The target is the DUF3368 domain-containing protein from the DPANN group, and the binder is a 64-residue minibinder.

Target sequence: MIISNSSPIIVLGKLGRLDLLKKCCGTVIVPAHVRAEILKKEGAVETLAFQKAVQEKWVLVERVSVHKNLQTSKIGKGEKEAISLAHKKKLVLLLDDDVARSYASMLNVEAHGTLFILYRSHAKKIITKNEAKHLLDTMISQGFYLSTEVYARFIETL

Starting binder sequence, the first parent sequence: MRILEDATDEEIAFAMYLDYESGLRPLARARRTGDDEERAVLIRYGRRFIRDYAEFLRRRRRRQ

Backbone model:
């Protein structure tokens, strides 16, 4: 059971592989503002996948008050809620933005990004090495930022 | 640590490497931001990611 921000859901949804969250992490909880962010793009493949996951009850939506130490931060409201919910529930957070990950660390929230889910999917033998590379190349082509160093390390450790 | 309770040592090592890489970009951004609060958070917690990864690697080498 984990908390997720919008980015890991959108990225995996665009890949057609939102199922990897369920397989790697079990139940996923999103705060209300994260749900609102995902639903803005009506009819998108990632939006439909998210709505199906909510209907199937392995993605849950919860309301949360933003933690006082995040109130004045410039990170997005979805990020504030996701960090606050993970802090409150003492759960691991899925979060991609580096600035937001620093704020998660400030509250002692353990955070991991979409790339870790892809790595873990291979480590759990849900996907092959070739599938993992293909999914990584596809998410980069769709705009996911990744340094050449991290790309090389990911390929090397497969 | 709570990197999904069934994480292997290799999964933990990769997660900490990714934390290190996530620390580098916020430190560069801290040099450019005009927001004093953001700068302080990015410096403190970006350095924490780098320190924690370096310490992990030292402890792993001692066990080998």

Everything reported here, structures and outcomes alike, is computed by a structure prediction model, and no experiment has tested it.

The first candidate carries two edits, arginine 2 to proline and tyrosine 45 to isoleucine, and is predicted to show better binding. In the parent sequence, Arg2, in the N-terminal loop, hydrogen-bonds to the backbone of target Lys90 and, through its own backbone, to target Glu110. Pro2 keeps only marginal contact with target Val92 and Glu110. On helix 2, Ile45 rests on the same target residues as Tyr45 did, Ser102, Ser105 and Met106, and binder Val41 now reaches Met106 as well. A compact nonpolar side chain probably suits the Met106 surface, though the two edits are not separated. Both are carried forward.

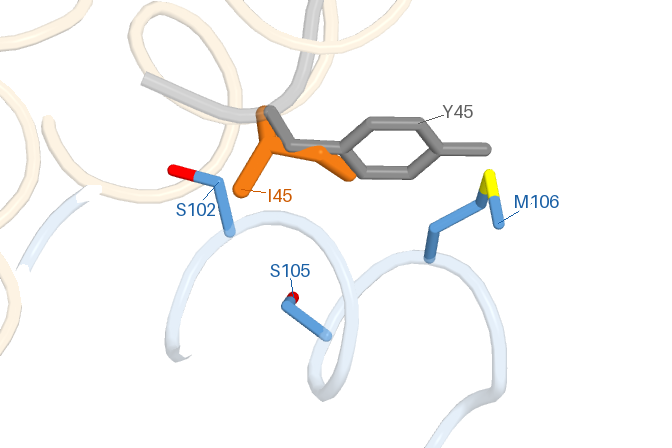
Close-up of tyrosine 45 to isoleucine, old side chain gray and new one orange, with target Ser102, Ser105 and Met106 in blue. Dashes in these pictures mark polar contacts in a single prediction; a bond that most other predictions lack is treated as absent in the text.

Binding to the target under isoleucine 3 to tryptophan and arginine 48 to lysine is predicted to be improved. Ile3, in the N-terminal loop, sits against target Val92, His112, Phe116 and Arg120. Trp3 spreads over Ile2, Cys24, Cys25, Val92, His112, Phe116 and Ile117 of the target, with its side chain hydrogen-bonded to the backbone of Cys24; the backbone bond from position 3 to Arg120 persists. On helix 2, Arg48 gives up its hydrogen bonds to target Ser105, and Lys48 makes only slight contact there. The large aromatic surface of tryptophan may outweigh that loss, but the edits were made together. Both join the parent sequence.

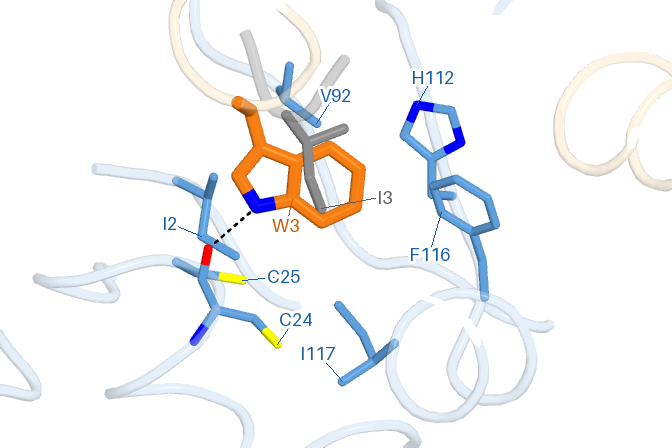
Close-up of isoleucine 3 to tryptophan, with target Ile2, Cys24, Cys25, Val92, His112, Phe116 and Ile117.

Owing to serine 22 to threonine and glutamate 37 to valine, the complex is predicted to weaken greatly. In the parent sequence, Ser22 on helix 1 lies against target Arg101, and Glu37 on helix 2 hydrogen-bonds to target Thr72. With the edits, the model cannot place the binder reliably, so no new contacts can be read. Valine cannot replace the polar bond to Thr72, and threonine is bulkier than serine; either change might contribute, and this candidate does not say which matters. The parent sequence stands.

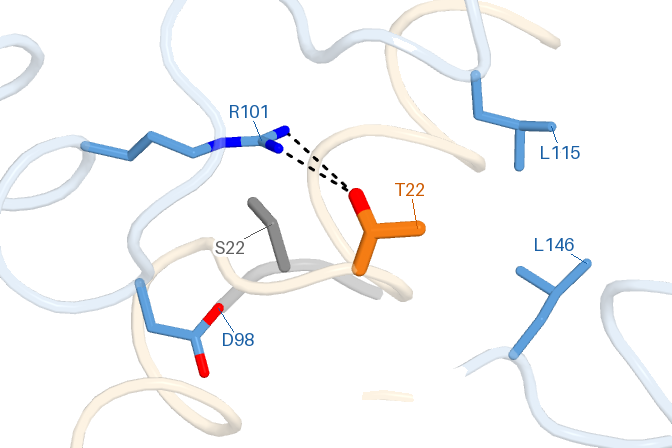
Close-up of serine 22 to threonine, with target Asp98, Arg101, Leu115 and Leu146.

Variant tyrosine 17 to valine with leucine 42 to tyrosine, scored against the target: a large predicted loss in affinity. Tyr17 on helix 1 covers target Val150 and Arg153, while Leu42 on helix 2 covers target Val99. The edited binder has no dependable predicted position on the target. Valine is smaller than tyrosine and lacks its ring, while tyrosine at 42 is larger than leucine, so a poorer fit at either site is plausible; the pair leaves the cause open. Neither edit is kept.

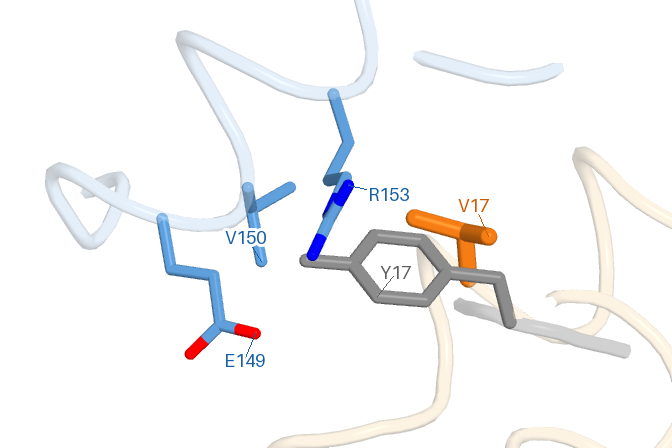
Close-up of tyrosine 17 to valine, with target Glu149, Val150 and Arg153.

In the event of glutamate 38 to methionine, predicted affinity for the target will probably decrease, and by a large margin. Glu38, on helix 2, makes only marginal contact with target Lys74, Val99 and Tyr103. Methionine leaves the model without a settled pose. The edit removes a negative charge close to Lys74, which may matter, but such light contacts do not really explain so large a drop. The parent sequence is unchanged.

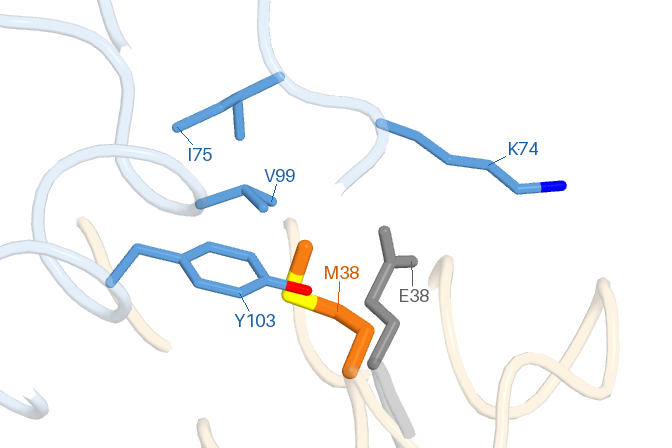
Close-up of glutamate 38 to methionine, the variant laid onto the earlier design's pose, with target Lys74, Ile75, Val99 and Tyr103.

Relative to the parent sequence, glutamate 37 to aspartate is predicted not to alter the association with the target appreciably. Glu37 on helix 2 hydrogen-bonds to target Thr72; Asp37 holds no lasting contact with the target, probably because its side chain is shorter. Elsewhere, binder Arg29 settles against target Val99. The hydrogen bond to Thr72 therefore seems dispensable in this setting. The edit is not carried forward.

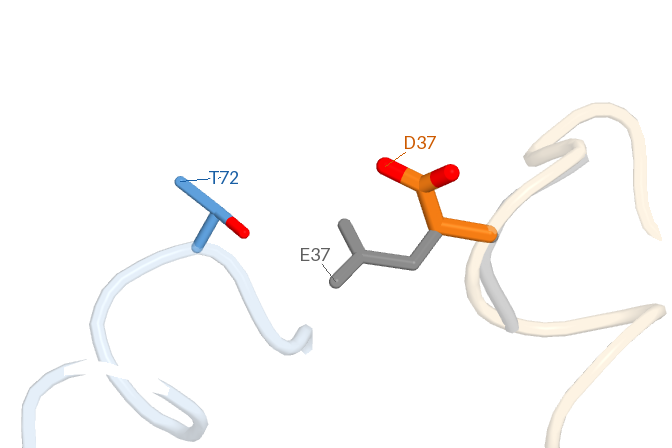
Close-up of glutamate 37 to aspartate, with target Thr72.

The candidate with glutamate 11 to arginine shows much poorer predicted binding. Glu11, on helix 1, forms a salt bridge with target Arg120 and also lies against target Tyr119 and Ala123. Arg11 yields no trustworthy pose. The likely reason is charge: the edit replaces an attractive pairing with two positive side chains facing each other. As this is a single edit, the predicted loss belongs to position 11 alone. Glu11 stays.

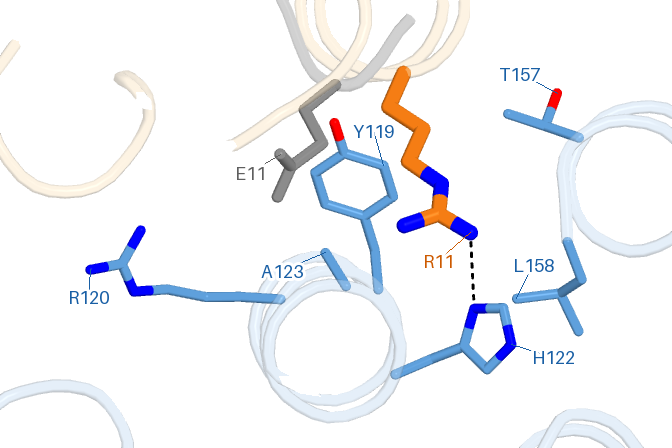
Close-up of glutamate 11 to arginine, with target Tyr119, Arg120, His122, Ala123, Thr157 and Leu158.

Binding to the target under alanine 15 to valine and valine 41 to glutamate is predicted to be severely impaired. Ala15 on helix 1 sits against target Phe116, and Val41 on helix 2 against target Tyr103 and Met106. Once both are changed, the predicted complex is too uncertain to interpret. A charged glutamate is a poor match for the largely nonpolar surface beside Val41, which may account for much of the loss, but the valine at 15 cannot be cleared. Both edits are dropped.

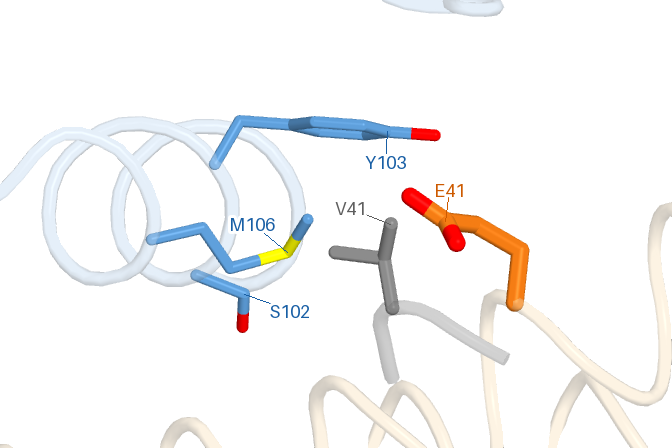
Close-up of valine 41 to glutamate, with target Ser102, Tyr103 and Met106.

Owing to serine 22 to leucine, the complex is predicted to weaken greatly. Ser22 on helix 1 rests against target Arg101, with target Asp98 nearby. Leu22 gives no confident placement of the binder. Leucine is both larger than serine and nonpolar, and so is probably ill suited to a spot beside two charged residues. Here the edit stands alone, so the predicted loss can be assigned to this position. The parent sequence retains Ser22.

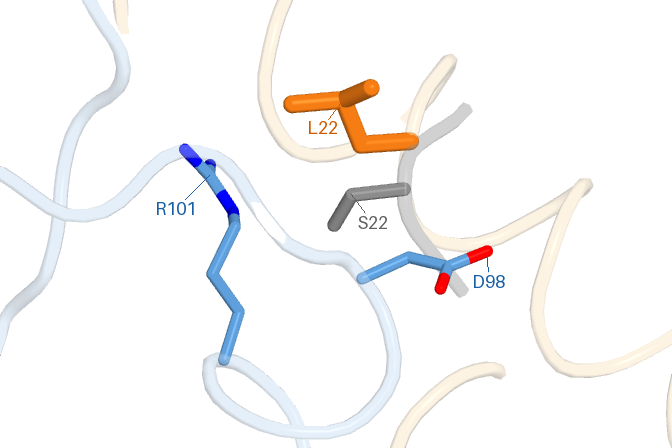
Close-up of serine 22 to leucine, with target Asp98 and Arg101.

Variant aspartate 35 to serine with arginine 44 to lysine, scored against the target: a large predicted loss in affinity. Asp35, in the loop between the helices, only grazes target Lys74, and Arg44 on helix 2 only grazes target Met106. The edited binder loses its well-defined pose. Serine removes a negative charge near Lys74, which could hurt, whereas lysine keeps the positive charge of arginine. Even so, contacts this light do not account for the size of the effect. Neither edit is adopted.

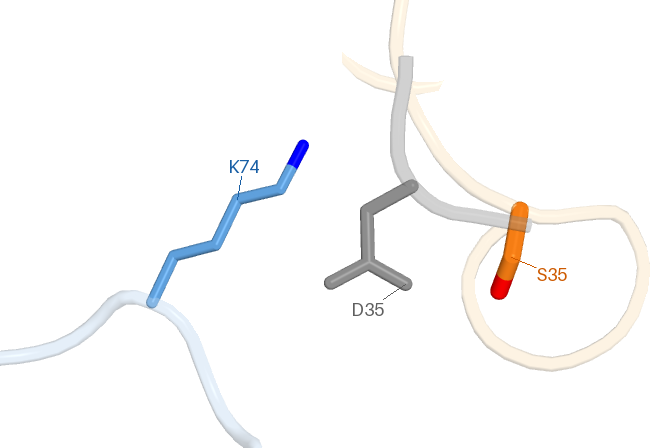
Close-up of aspartate 35 to serine, with target Lys74.

In the event of proline 26 to leucine, predicted affinity for the target will probably increase, and by a large margin. Pro26, on helix 1, lies against target Asp98 and Val99; Leu26 lies against Asp98 and Ser102. Around it, binder Ser22 exchanges its packing on target Arg101 for a hydrogen bond to Asp98, binder Leu18 gains Leu115, and binder Arg29 gains Val99. Binder Phe14 loses Phe116, and binder Arg25 loses Tyr145. Proline fits poorly within a helix and leucine fits well, so a better-formed helix 1 may explain the gain more than any one contact does. Leu26 enters the parent sequence.

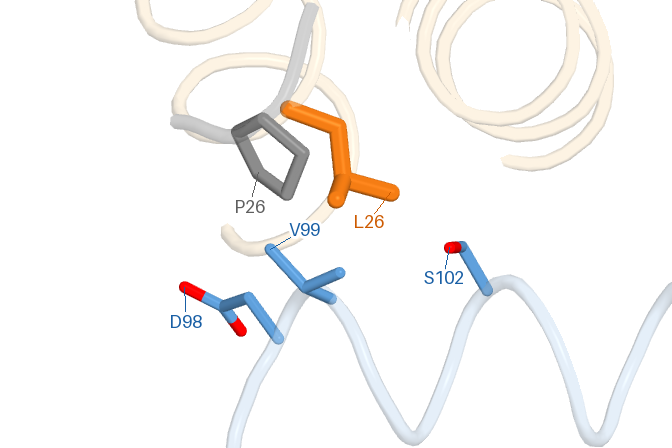
Close-up of proline 26 to leucine, with target Asp98, Val99 and Ser102.

Relative to the parent sequence, tyrosine 17 to phenylalanine with glutamate 21 to valine is predicted to leave the association with the target about the same. Both positions are on helix 1. Phe17 keeps Tyr17's contacts with target Val150 and Arg153 and adds Glu149, and Val21 stays on Val150 as Glu21 did. Binder Arg44 lets go of target Met106. The aromatic ring at 17 survives the edit, which suggests that its hydroxyl is not essential. The parent sequence is kept.

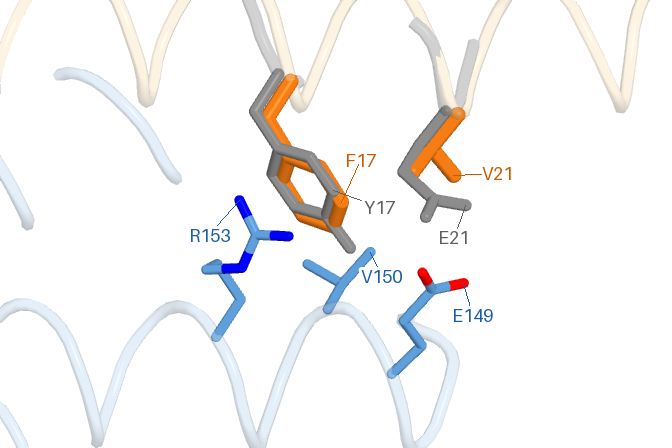
Close-up of tyrosine 17 to phenylalanine and glutamate 21 to valine, with target Glu149, Val150 and Arg153.

The candidate with alanine 7 to valine and isoleucine 45 to aspartate shows poorer predicted binding. Position 7, in the N-terminal loop, touches target Arg120 only lightly before and after. On helix 2, Ile45 packs against target Ser102, Ser105 and Met106; Asp45 hydrogen-bonds to both serines but gives up Met106. The new polar bonds apparently do not repay the lost nonpolar contact, although the edit at 7 may share in the result. Both are set aside.

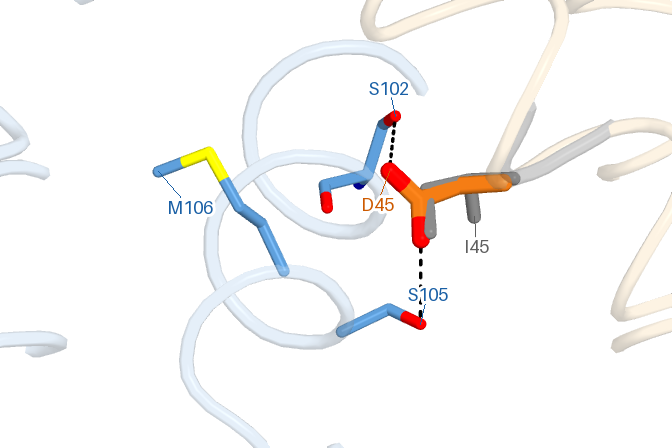
Close-up of isoleucine 45 to aspartate, with target Ser102, Ser105 and Met106.

Binding to the target under tryptophan 3 to leucine and arginine 59 to glutamate is predicted to be preserved at about the same level. Trp3, in the N-terminal loop, lies on target Ile2, His112 and Phe116; Leu3 lies on His112 and Ile117, and the backbone hydrogen bond to target Arg120 remains. Position 59, on helix 2, has no lasting contact with the target in either form. A smaller nonpolar side chain thus appears adequate at position 3. The parent sequence does not change.

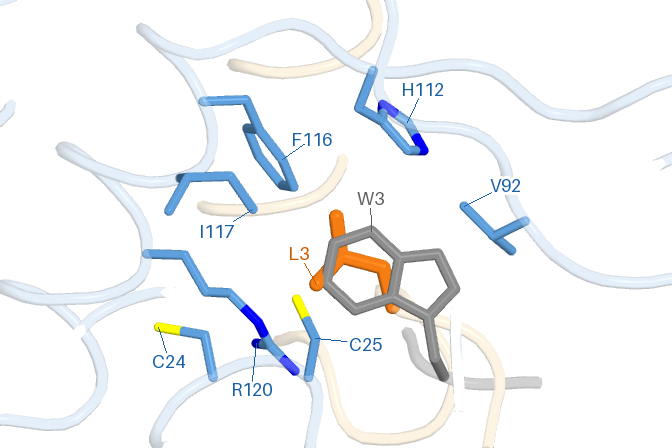
Close-up of tryptophan 3 to leucine, with target Cys24, Cys25, Val92, His112, Phe116, Ile117 and Arg120.

Owing to glutamate 21 to isoleucine and glutamate 38 to leucine, the predicted complex stays about as strong as before. Ile21 on helix 1 remains on target Val150. On helix 2, position 38 moves from target Val99 to Tyr103. Binder Glu37 loses its hydrogen bond to Thr72, while binder Asp35 gains a salt bridge with Lys74. Nonpolar side chains can evidently meet these nonpolar neighbors, and the gains and losses may roughly cancel. Neither edit is kept.

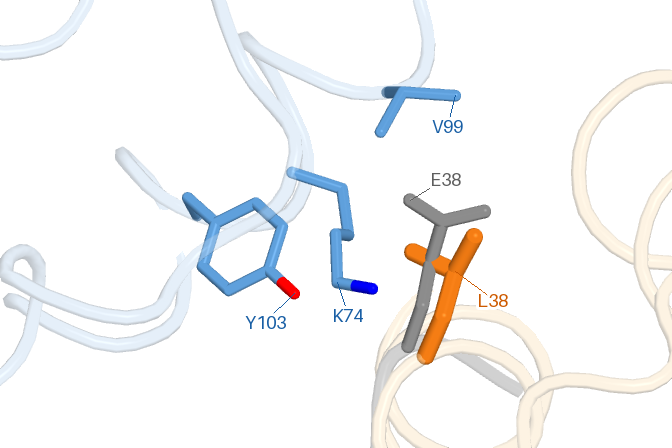
Close-up of glutamate 38 to leucine, with target Lys74, Val99 and Tyr103.

Variant glutamate 21 to aspartate, scored against the target: essentially no predicted change in affinity. Asp21, on helix 1, still rests against target Val150, and binder Leu4 picks up target His112. Aspartate keeps the negative charge on a shorter side chain, so little is altered. The parent sequence remains as it was.

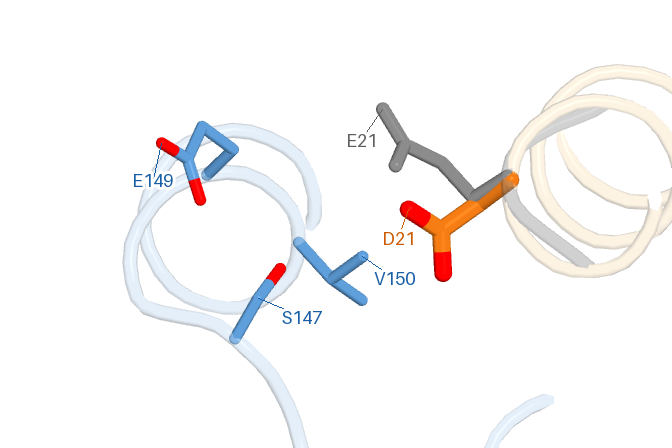
Close-up of glutamate 21 to aspartate, with target Ser147, Glu149 and Val150.

The overall best is therefore the candidate that introduced Leu26. Compared with the starting binder it carries Pro2, Trp3, Leu26, Ile45 and Lys48, and it is predicted to bind far better.

Final binder sequence: MPWLEDATDEEIAFAMYLDYESGLRLLARARRTGDDEERAVLIRIGRKFIRDYAEFLRRRRRRQ

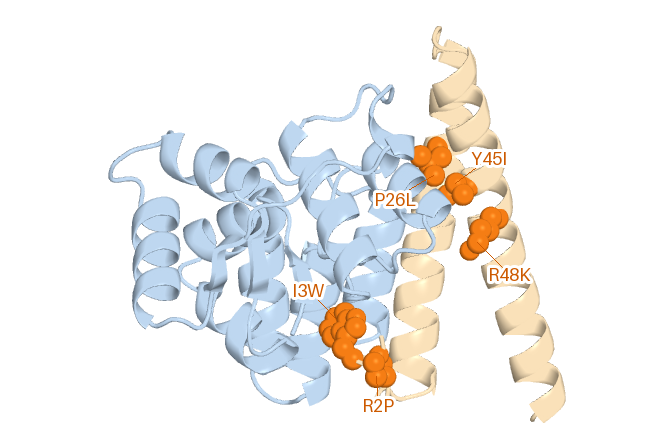
The whole final complex, target pale blue and binder pale orange, with the side chains that differ from the starting binder as orange spheres.

Taken together, the predictions favor a binder that matches charge on one side of helix 1 and offers nonpolar side chains elsewhere. Position 11 needs a negative side chain for target Arg120; arginine there is strongly disfavored. Position 22 favors small, polar serine near target Asp98 and Arg101, and leucine is costly; threonine was tried only alongside another edit. Position 26 favors leucine over proline. Position 17 works with an aromatic ring, with or without the hydroxyl, while valine appeared only in a failing pair. Position 45 seems to want a nonpolar side chain for target Met106, and position 41 probably does too, though the evidence for both comes from paired edits. Position 3 accepts tryptophan or leucine against target His112 and its nonpolar neighbors. Position 21 is tolerant, and the bond from Glu37 to Thr72 can be lost without clear cost. Position 38 remains unsettled: methionine fared badly before Leu26 was present, whereas leucine, paired with another edit, was tolerated after it. The main things to avoid are a positive charge facing Arg120, a bulky nonpolar group at position 22 and, more tentatively, acidic side chains against the Met106 surface.